Researcher: How can a nanobody grip a mostly helical patch where small side chains lie among charged ones? The target is an NTF2 fold immunity protein from Pseudomonadota.

Target sequence: MTPAERLTAFIADMLQWEVSLDEQRRAQKGAHDSSLIEQINKEAREKLGRIFSDHLSASAIATKAQSRLDLLNTGRPPEFAQQVLADTESHTGKTTYIETFREKGHLAPRRRYALVMENDEPKIDAVYAWRDSAGQWAKQDSI

Starting nanobody: QVQLQESGGGLVQPGGSLRLSCAASGTISSIFFMGWYRQAPGKERELVASIVDDGRIAYAESVEGRFTISRDNVKNTLYLQMNSLKPEDTAMYYCRDFLTGSWGQGTQVTVSS

Co-folded model of the target and the binder:
């Protein structure tokens, strides 16, 4: 699996997870059944955990995954409706960088993902957002 | 509903060894990400080592080569083997389950002559 294939699979899995969870939450909007909402969140968290296990480095899981696992945040439009720009692939040391782009109207439409090799597989290690005001990439605290 | 209990801390001289254990109980997911953190007096809690369900491991640079994280899936127990201990390793050590965000209560490790 190439780094670009890894990133593409991660973005696809996250998008599916995000859209599915949003759909389930909307279906329960008027139900006011706290045990059902807890079950939806529990299952969403477990699915997200599998996605992170498949695609993230061990370091990214340990330091950057918790906020997303806690909050289970979803967006409209979806945060992970992102286009992977494979032609932006670059290498610095042992790290591969690939950019993605989101539609106009998002605060930070340009992202850059860092990938590292673990057990001979590329894994996502960090994400950066382009900061127009600073003219530089800013590492995000959360994946 | 995961509950975590650390043990194995204590007082040890520089160059010595300790083995920490973290027993996990309650409703345990088939997917688990677990790790050890430490907090020295006056400092922020920092990652020491982590392990994911397929056995991949991350270490903090300061402990790499000296500490070994491992897991016993039968006993649902996470371990941290700490060798070549230094005074700088003195801290309260916590285990964490990342999927639920649960923390243990901690076990004190003190490295002092």
């Amino acid at each position: 699996m190439t780094p670009a294939e890894r990133l593409t699979a991660f973005i696809a899995d996250m998008l599916q997870w995000e859209v599915s969870l949003d759909e389930q939450r909307r279906a329960q909007k008027g139900a006011h059944d706290s045990s059902l909402i807890e079950q939806i969140n529990k299952e969403a968290r477990e699915k997200l955990g599998r996605i992170f296990s498949d695609h993230l480095s061990a370091s990214a899981i340990a330091t950057k995954a918790q906020s997303r696992l806690d909050l289970l945040n979803t967006g409209r439009p979806p945060e992970f409706a992102q286009q992977v720009l494979a032609d932006t692939e670059s290498h610095t040391g042992k790290t591969t960088y690939i950019e993605t782009f989101r539609e106009k109207g998002h605060l930070a439409p340009r992202r850059r993902y860092a990938l590292v090799m673990e057990n001979d597989e590329p894994k996502i290690d960090a994400v950066y957002a382009w900061r127009d005001s600073a003219g530089q990439w800013a590492k995000q605290d959360s994946i | 509903q995961v509950q975590l209990q650390e043990s194995g801390g204590g007082l040890v001289q520089p160059g010595g060894s300790l083995r920490l254990s973290c027993a996990a109980s309650g409703t345990i997911s088939s997917i688990f990400f677990m790790g050890w953190y430490r907090q020295a007096p006056g400092k922020e809690r920092e990652l020491v080592a982590s392990i994911v369900d397929d056995g991949r491991i991350a270490y903090a640079e300061s402990v790499e080569g000296r500490f070994t994280i491992s897991r016993d899936n039968v006993k649902n127990t996470l371990y941290l083997q700490m060798n070549s201990l230094k005074p700088e390793d003195t801290a309260m050590y916590y285990c964490r389950d990342f999927l639920t965000g649960s923390w243990g209560q901690g076990t004190q490790v003190t490295v002092s002559s």

Modeller: It has to cover that surface while accommodating the charges. Every structure and binding verdict here is computed, not measured. Numbering runs sequentially along each chain, and mutations are always the binder's.

Researcher: Binder Ser50, in CDR2, grazes target Ala58 and Ala62. Would Ser50→Asp be a step backward?

Modeller: Yes, predicted binding worsens, and no reliable pose emerges. A carboxylate probably sits poorly beside alanines.

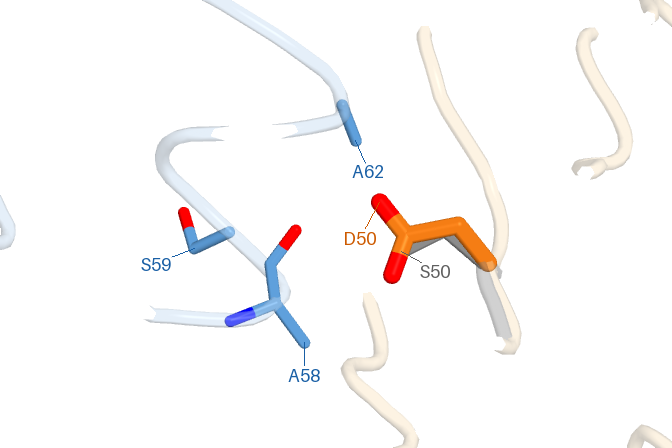
Ser50→Asp overlaid on the parent pose, with the old side chain gray, the new orange, and target Ala58, Ser59 and Ala62 blue. Only one of the repeated predictions is pictured each time, with dashes for its possible hydrogen bonds; a bond that most other predictions lack is treated as absent in the text.

Researcher: Binder Arg56, in CDR2, hydrogen-bonds to the target backbone at Ser53 and Leu56 and salt-bridges target Glu118, near Lys123's like charge. Is Arg56→His an upgrade?

Modeller: No, a predicted downgrade, with uncertain placement. Histidine likely lacks the reach and charge for those bonds.

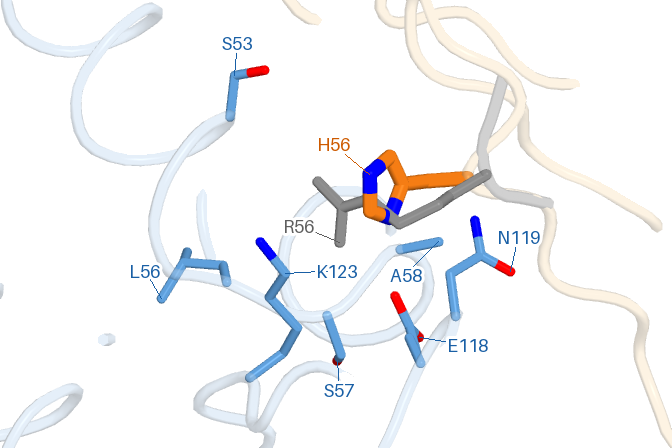
Arg56→His overlaid near target Ser53, Leu56 and Glu118.

Researcher: Binder Phe98, in CDR3, meets target Ala62 and makes a backbone hydrogen bond to target Gln66. Would you expect Phe98→Trp, with Arg56→Met at the salt bridge, to help engagement?

Modeller: No, they should hinder it, and the pose is unresolved. Lost arginine bonds or tryptophan's bulk could be responsible.

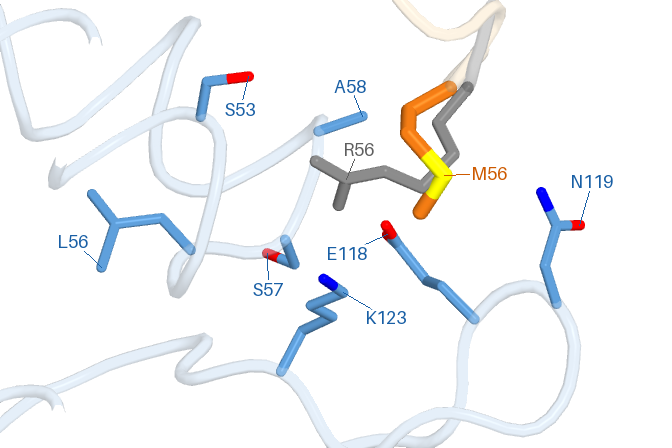
Arg56→Met overlaid near target Ser53, Leu56 and Glu118.

Researcher: Consider Arg96→Met, where the CDR3 arginine rests against target Gln66. Does it raise, lower or preserve binding?

Modeller: It lowers predicted binding, leaving no dependable pose. Methionine may suit that polar neighbour less well.

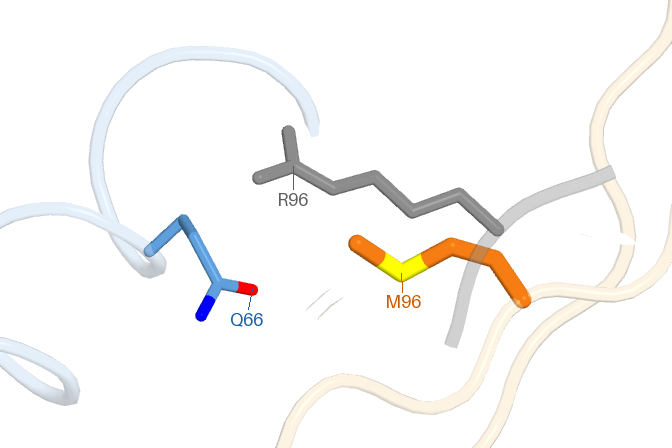
Arg96→Met with target Gln66.

Researcher: What does Phe98→Leu, at the contact with target Ala62 and Gln66, do to the strength of the complex?

Modeller: It strengthens the modelled complex, so this variant becomes the parent sequence, the base for further mutations. Leucine keeps the Ala62 contact without the Gln66 hydrogen bond. The contacts don't explain the gain.

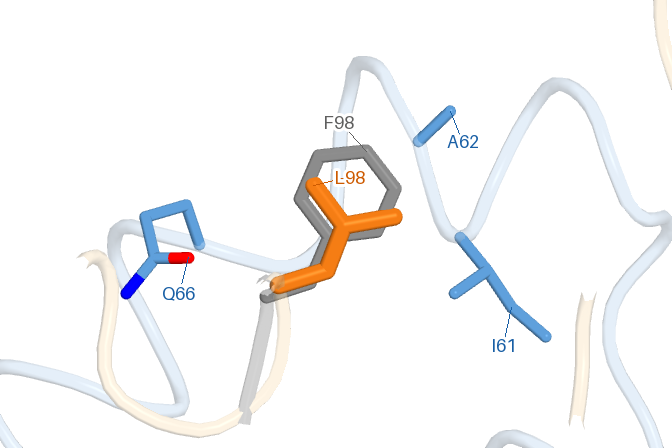
Phe98→Leu with target Ile61, Ala62 and Gln66.

Researcher: Would Ser50→His, where serine skims target Ala58 and Ala62, be a step backward?

Modeller: Yes, predicted binding worsens sharply, without a settled pose. Since aspartate also loses, space here may be limited.

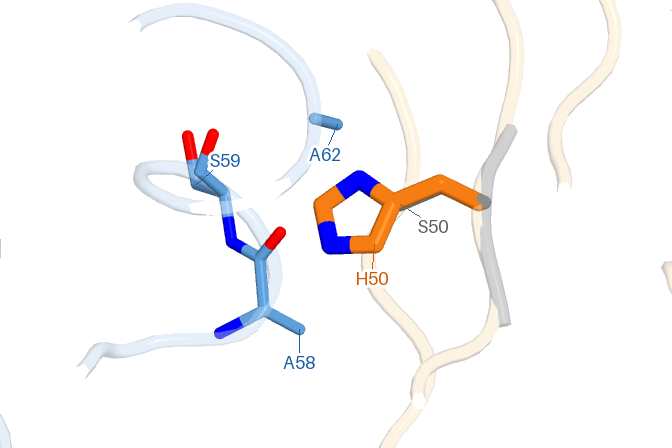
Ser50→His overlaid near target Ala58, Ser59 and Ala62.

Researcher: Binder Leu98 lies against target Ala62. Is Leu98→Met an upgrade over the parent sequence?

Modeller: No, a large predicted downgrade, with no trustworthy placement. Leucine's compact branching may fit better than either flexible methionine or a phenyl ring.

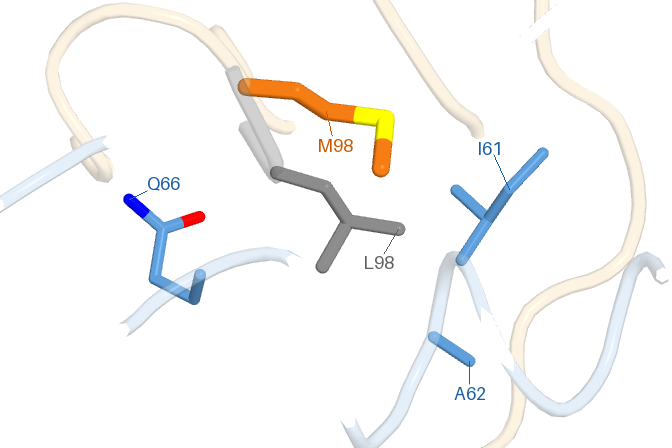
Leu98→Met with target Ile61, Ala62 and Gln66.

Researcher: Binder Arg56 retains its bonds and now also presses on target Lys123, while binder Thr100 brushes target Gln66. Should Arg56→Leu with Thr100→Ser help engagement?

Modeller: No, they are expected to hinder it greatly, and the pose is uncertain. Leucine's inability to replace arginine's polar bonds is a plausible cause, though neither mutation is isolated.

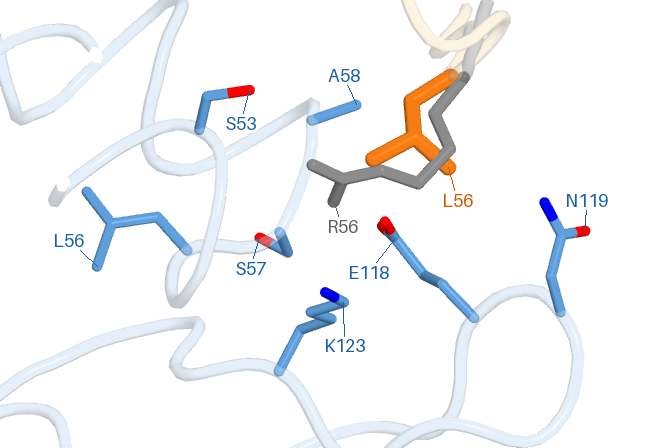
Arg56→Leu overlaid near target Ser53, Glu118 and Lys123.

Researcher: Consider Ala58→Tyr, where the binder's CDR2 alanine touches the target's own Ala58 and Ser59. Does binding rise, fall or hold?

Modeller: Predicted binding rises greatly, and this becomes the parent sequence. Tyrosine keeps those contacts and reaches target Ala62 and Thr63. Covering another helical turn probably outweighs what is lost at Ala62: binder Tyr37's hydrogen bond to its backbone and binder Leu98's packing.

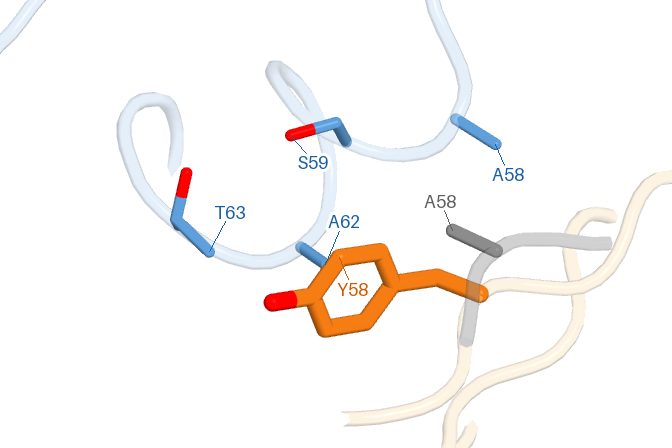
Ala58→Tyr with target Ala58, Ser59, Ala62 and Thr63.

Researcher: In CDR1, Phe32 has no steady contact, while Phe33 covers target Gly49 and Ser53. What do Phe32→Tyr and Phe33→Lys do to the complex?

Modeller: They weaken it severely in the prediction, and no clear pose remains. Lysine may be a poor substitute for a ring lying over glycine, though the tyrosine could contribute.

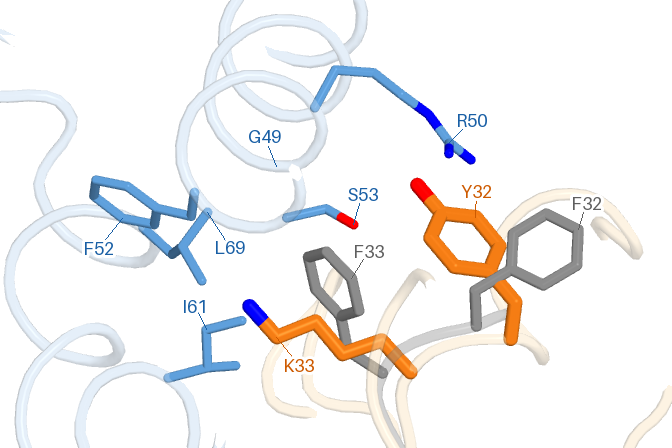
Phe32→Tyr and Phe33→Lys overlaid near target Gly49, Arg50 and Ser53.

Researcher: Binder Arg56 still holds the target's backbone and Glu118, and binder Leu98 now makes a backbone hydrogen bond to target Gln66. Would Arg56→Leu with Leu98→Phe be a step backward?

Modeller: Yes, predicted binding is far worse, with placement unresolved. Both may cost something, since leucine cannot form the salt bridge and phenylalanine reverses an earlier gain.

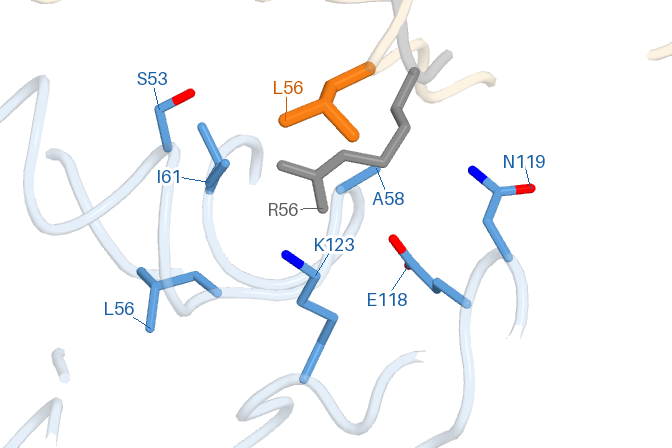
Arg56→Leu with target Ser53, Leu56 and Glu118.

Researcher: Binder Ser30 has no steady partner, and binder Ile57 just reaches target Ala58. Is Ser30→Ile with Ile57→Thr an upgrade?

Modeller: Yes, a large predicted upgrade, and both join the parent sequence. The new isoleucine only grazes target Arg50, and the threonine target Ala58. However, binder Phe32 now lies against target Gly49 and Arg50, and binder Phe33 gains target Phe52. The benefit may come indirectly from reseating CDR1, but neither mutation can be credited alone.

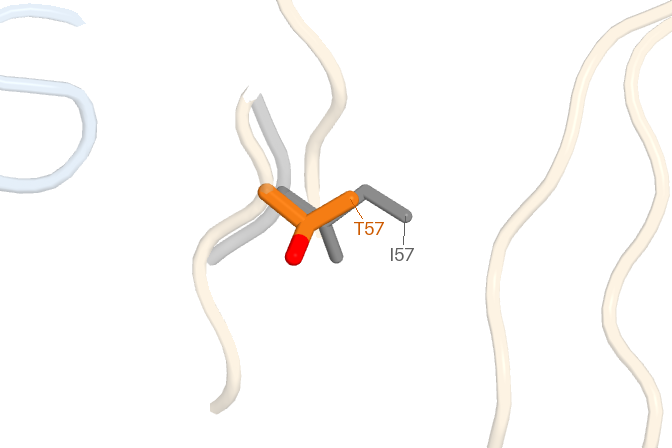
Ile57→Thr, with no target residue close enough to draw.

Researcher: Binder Phe33 now contacts target Gly49, Phe52, Ser53 and Ile61. Would you expect Phe33→Leu to help engagement?

Modeller: No, it should hinder it badly. Leucine keeps only Ile61, binder Phe32 loses target Arg50, and binder Asp53 loses its hydrogen bond to target Ser53. The broad ring seems to support neighbouring contacts too.

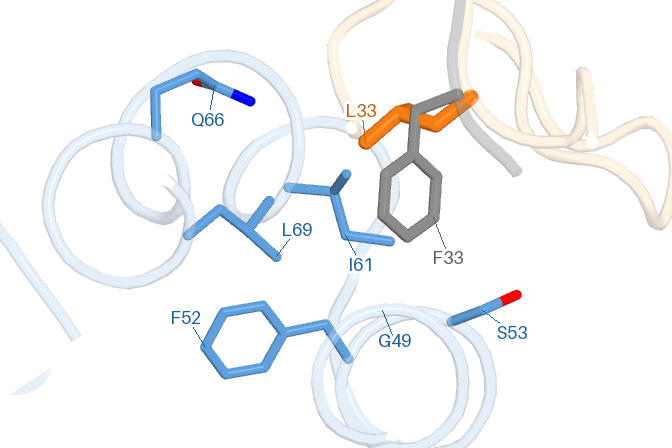
Phe33→Leu with target Gly49, Phe52, Ser53 and Ile61.

Researcher: Consider Phe33→Leu with Arg56→Lys, changing both that ring and target Glu118's partner. Do they raise, lower or preserve binding?

Modeller: They lower predicted binding steeply, and the pose shifts. Leucine merely brushes target Ser53, and lysine target Glu121. Binder Phe32 and Val52 lose packing, while binder Ile31, Arg96 and Leu98 pick up target Glu46, the Ala62 backbone and Ile61, respectively. These apparently cannot compensate, though lysine's share is unclear because Phe33→Leu alone is so costly.

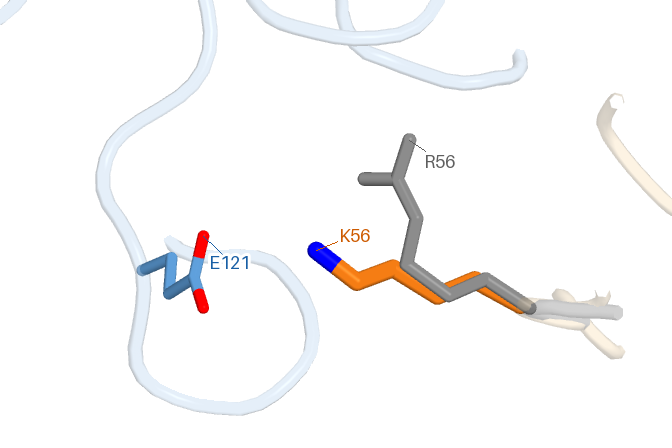
Arg56→Lys with target Glu121, the parent overlaid on the new pose.

Researcher: Binder Val52, in CDR2, nestles against target Ala58 and Ile61. What does Val52→Ile do to the complex?

Modeller: It greatly weakens the modelled complex. Isoleucine retains only Ile61, binder Ile31 replaces Phe32 on target Gly49 and Arg50, and binder Phe33 loses target Phe52. The extra carbon may nudge CDR1 out of position.

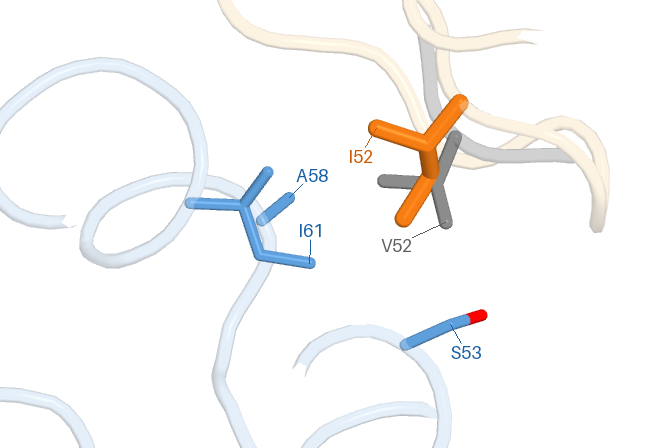
Val52→Ile with target Ser53, Ala58 and Ile61.

Researcher: Binder Phe32 covers target Gly49 and Arg50, and binder Tyr58 spans target Ala58, Ser59, Ala62 and Thr63. Would Phe32→Tyr with Tyr58→Glu be a step backward?

Modeller: Yes, predicted binding drops heavily, with no convincing pose. Glutamate probably suits that uncharged patch poorly, although the added hydroxyl in CDR1 may also matter.

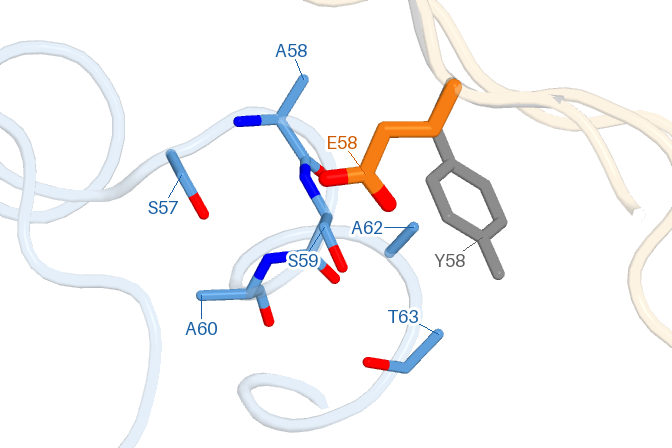
Tyr58→Glu overlaid near target Ala58, Ser59, Ala62 and Thr63.

Researcher: Binder Thr100 now lightly touches target Arg45. Is Thr100→Asp, with Tyr58→Leu over that same uncharged patch, an upgrade?

Modeller: No, a major predicted downgrade, and the pose is too uncertain to show a new salt bridge. Leucine may cover less helix than tyrosine, but the effects cannot be separated.

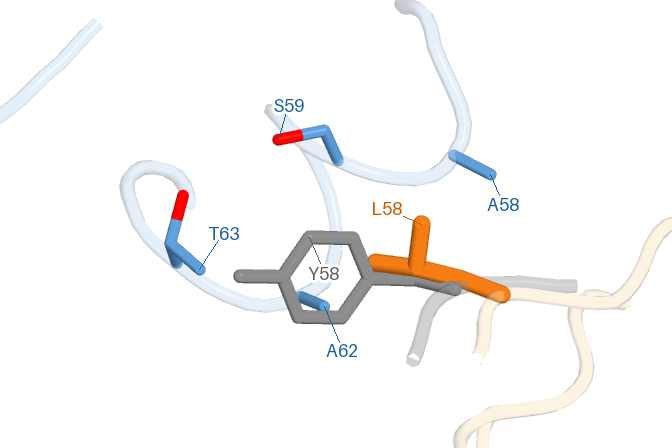
Tyr58→Leu with target Ala58, Ser59, Ala62 and Thr63.

Researcher: Which design comes out best?

Modeller: The variant carrying Ser30→Ile, Ile57→Thr, Ala58→Tyr and Phe98→Leu. Its interface is confidently modelled, and its predicted binding is far better than the starting nanobody's.

Final sequence: QVQLQESGGGLVQPGGSLRLSCAASGTISIIFFMGWYRQAPGKERELVASIVDDGRTYYAESVEGRFTISRDNVKNTLYLQMNSLKPEDTAMYYCRDLLTGSWGQGTQVTVSS

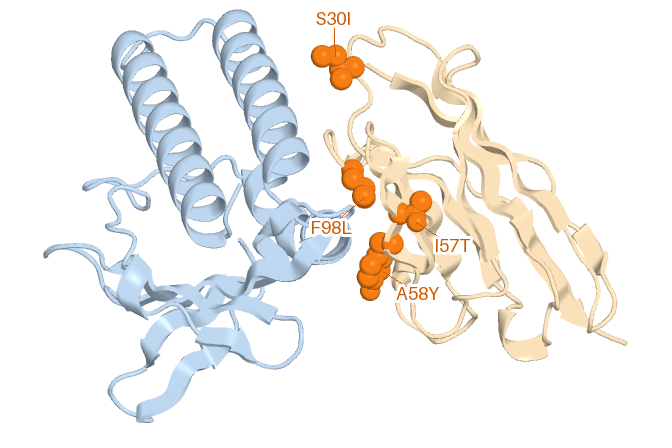
The final complex, with the target pale blue, the binder pale orange and the mutated side chains as orange spheres.

Researcher: What does this target want from a binder?

Modeller: The predictions favor aromatic rings over its small helical residues: binder Phe32 and Phe33 around target Gly49, and binder Tyr58 across target Ala58, Ser59, Ala62 and Thr63. Polar anchoring comes from binder Arg56, reaching the target's backbone and Glu118, and binder Asp53, pairing with target Arg50 and Ser53.

Elsewhere on the binder, they favor small Ser50, compact Val52, Leu98 and Arg96, and Ile30 together with Thr57. They argue against enlarging positions 50 or 52, giving up the rings at 33 or 58, or replacing Arg56.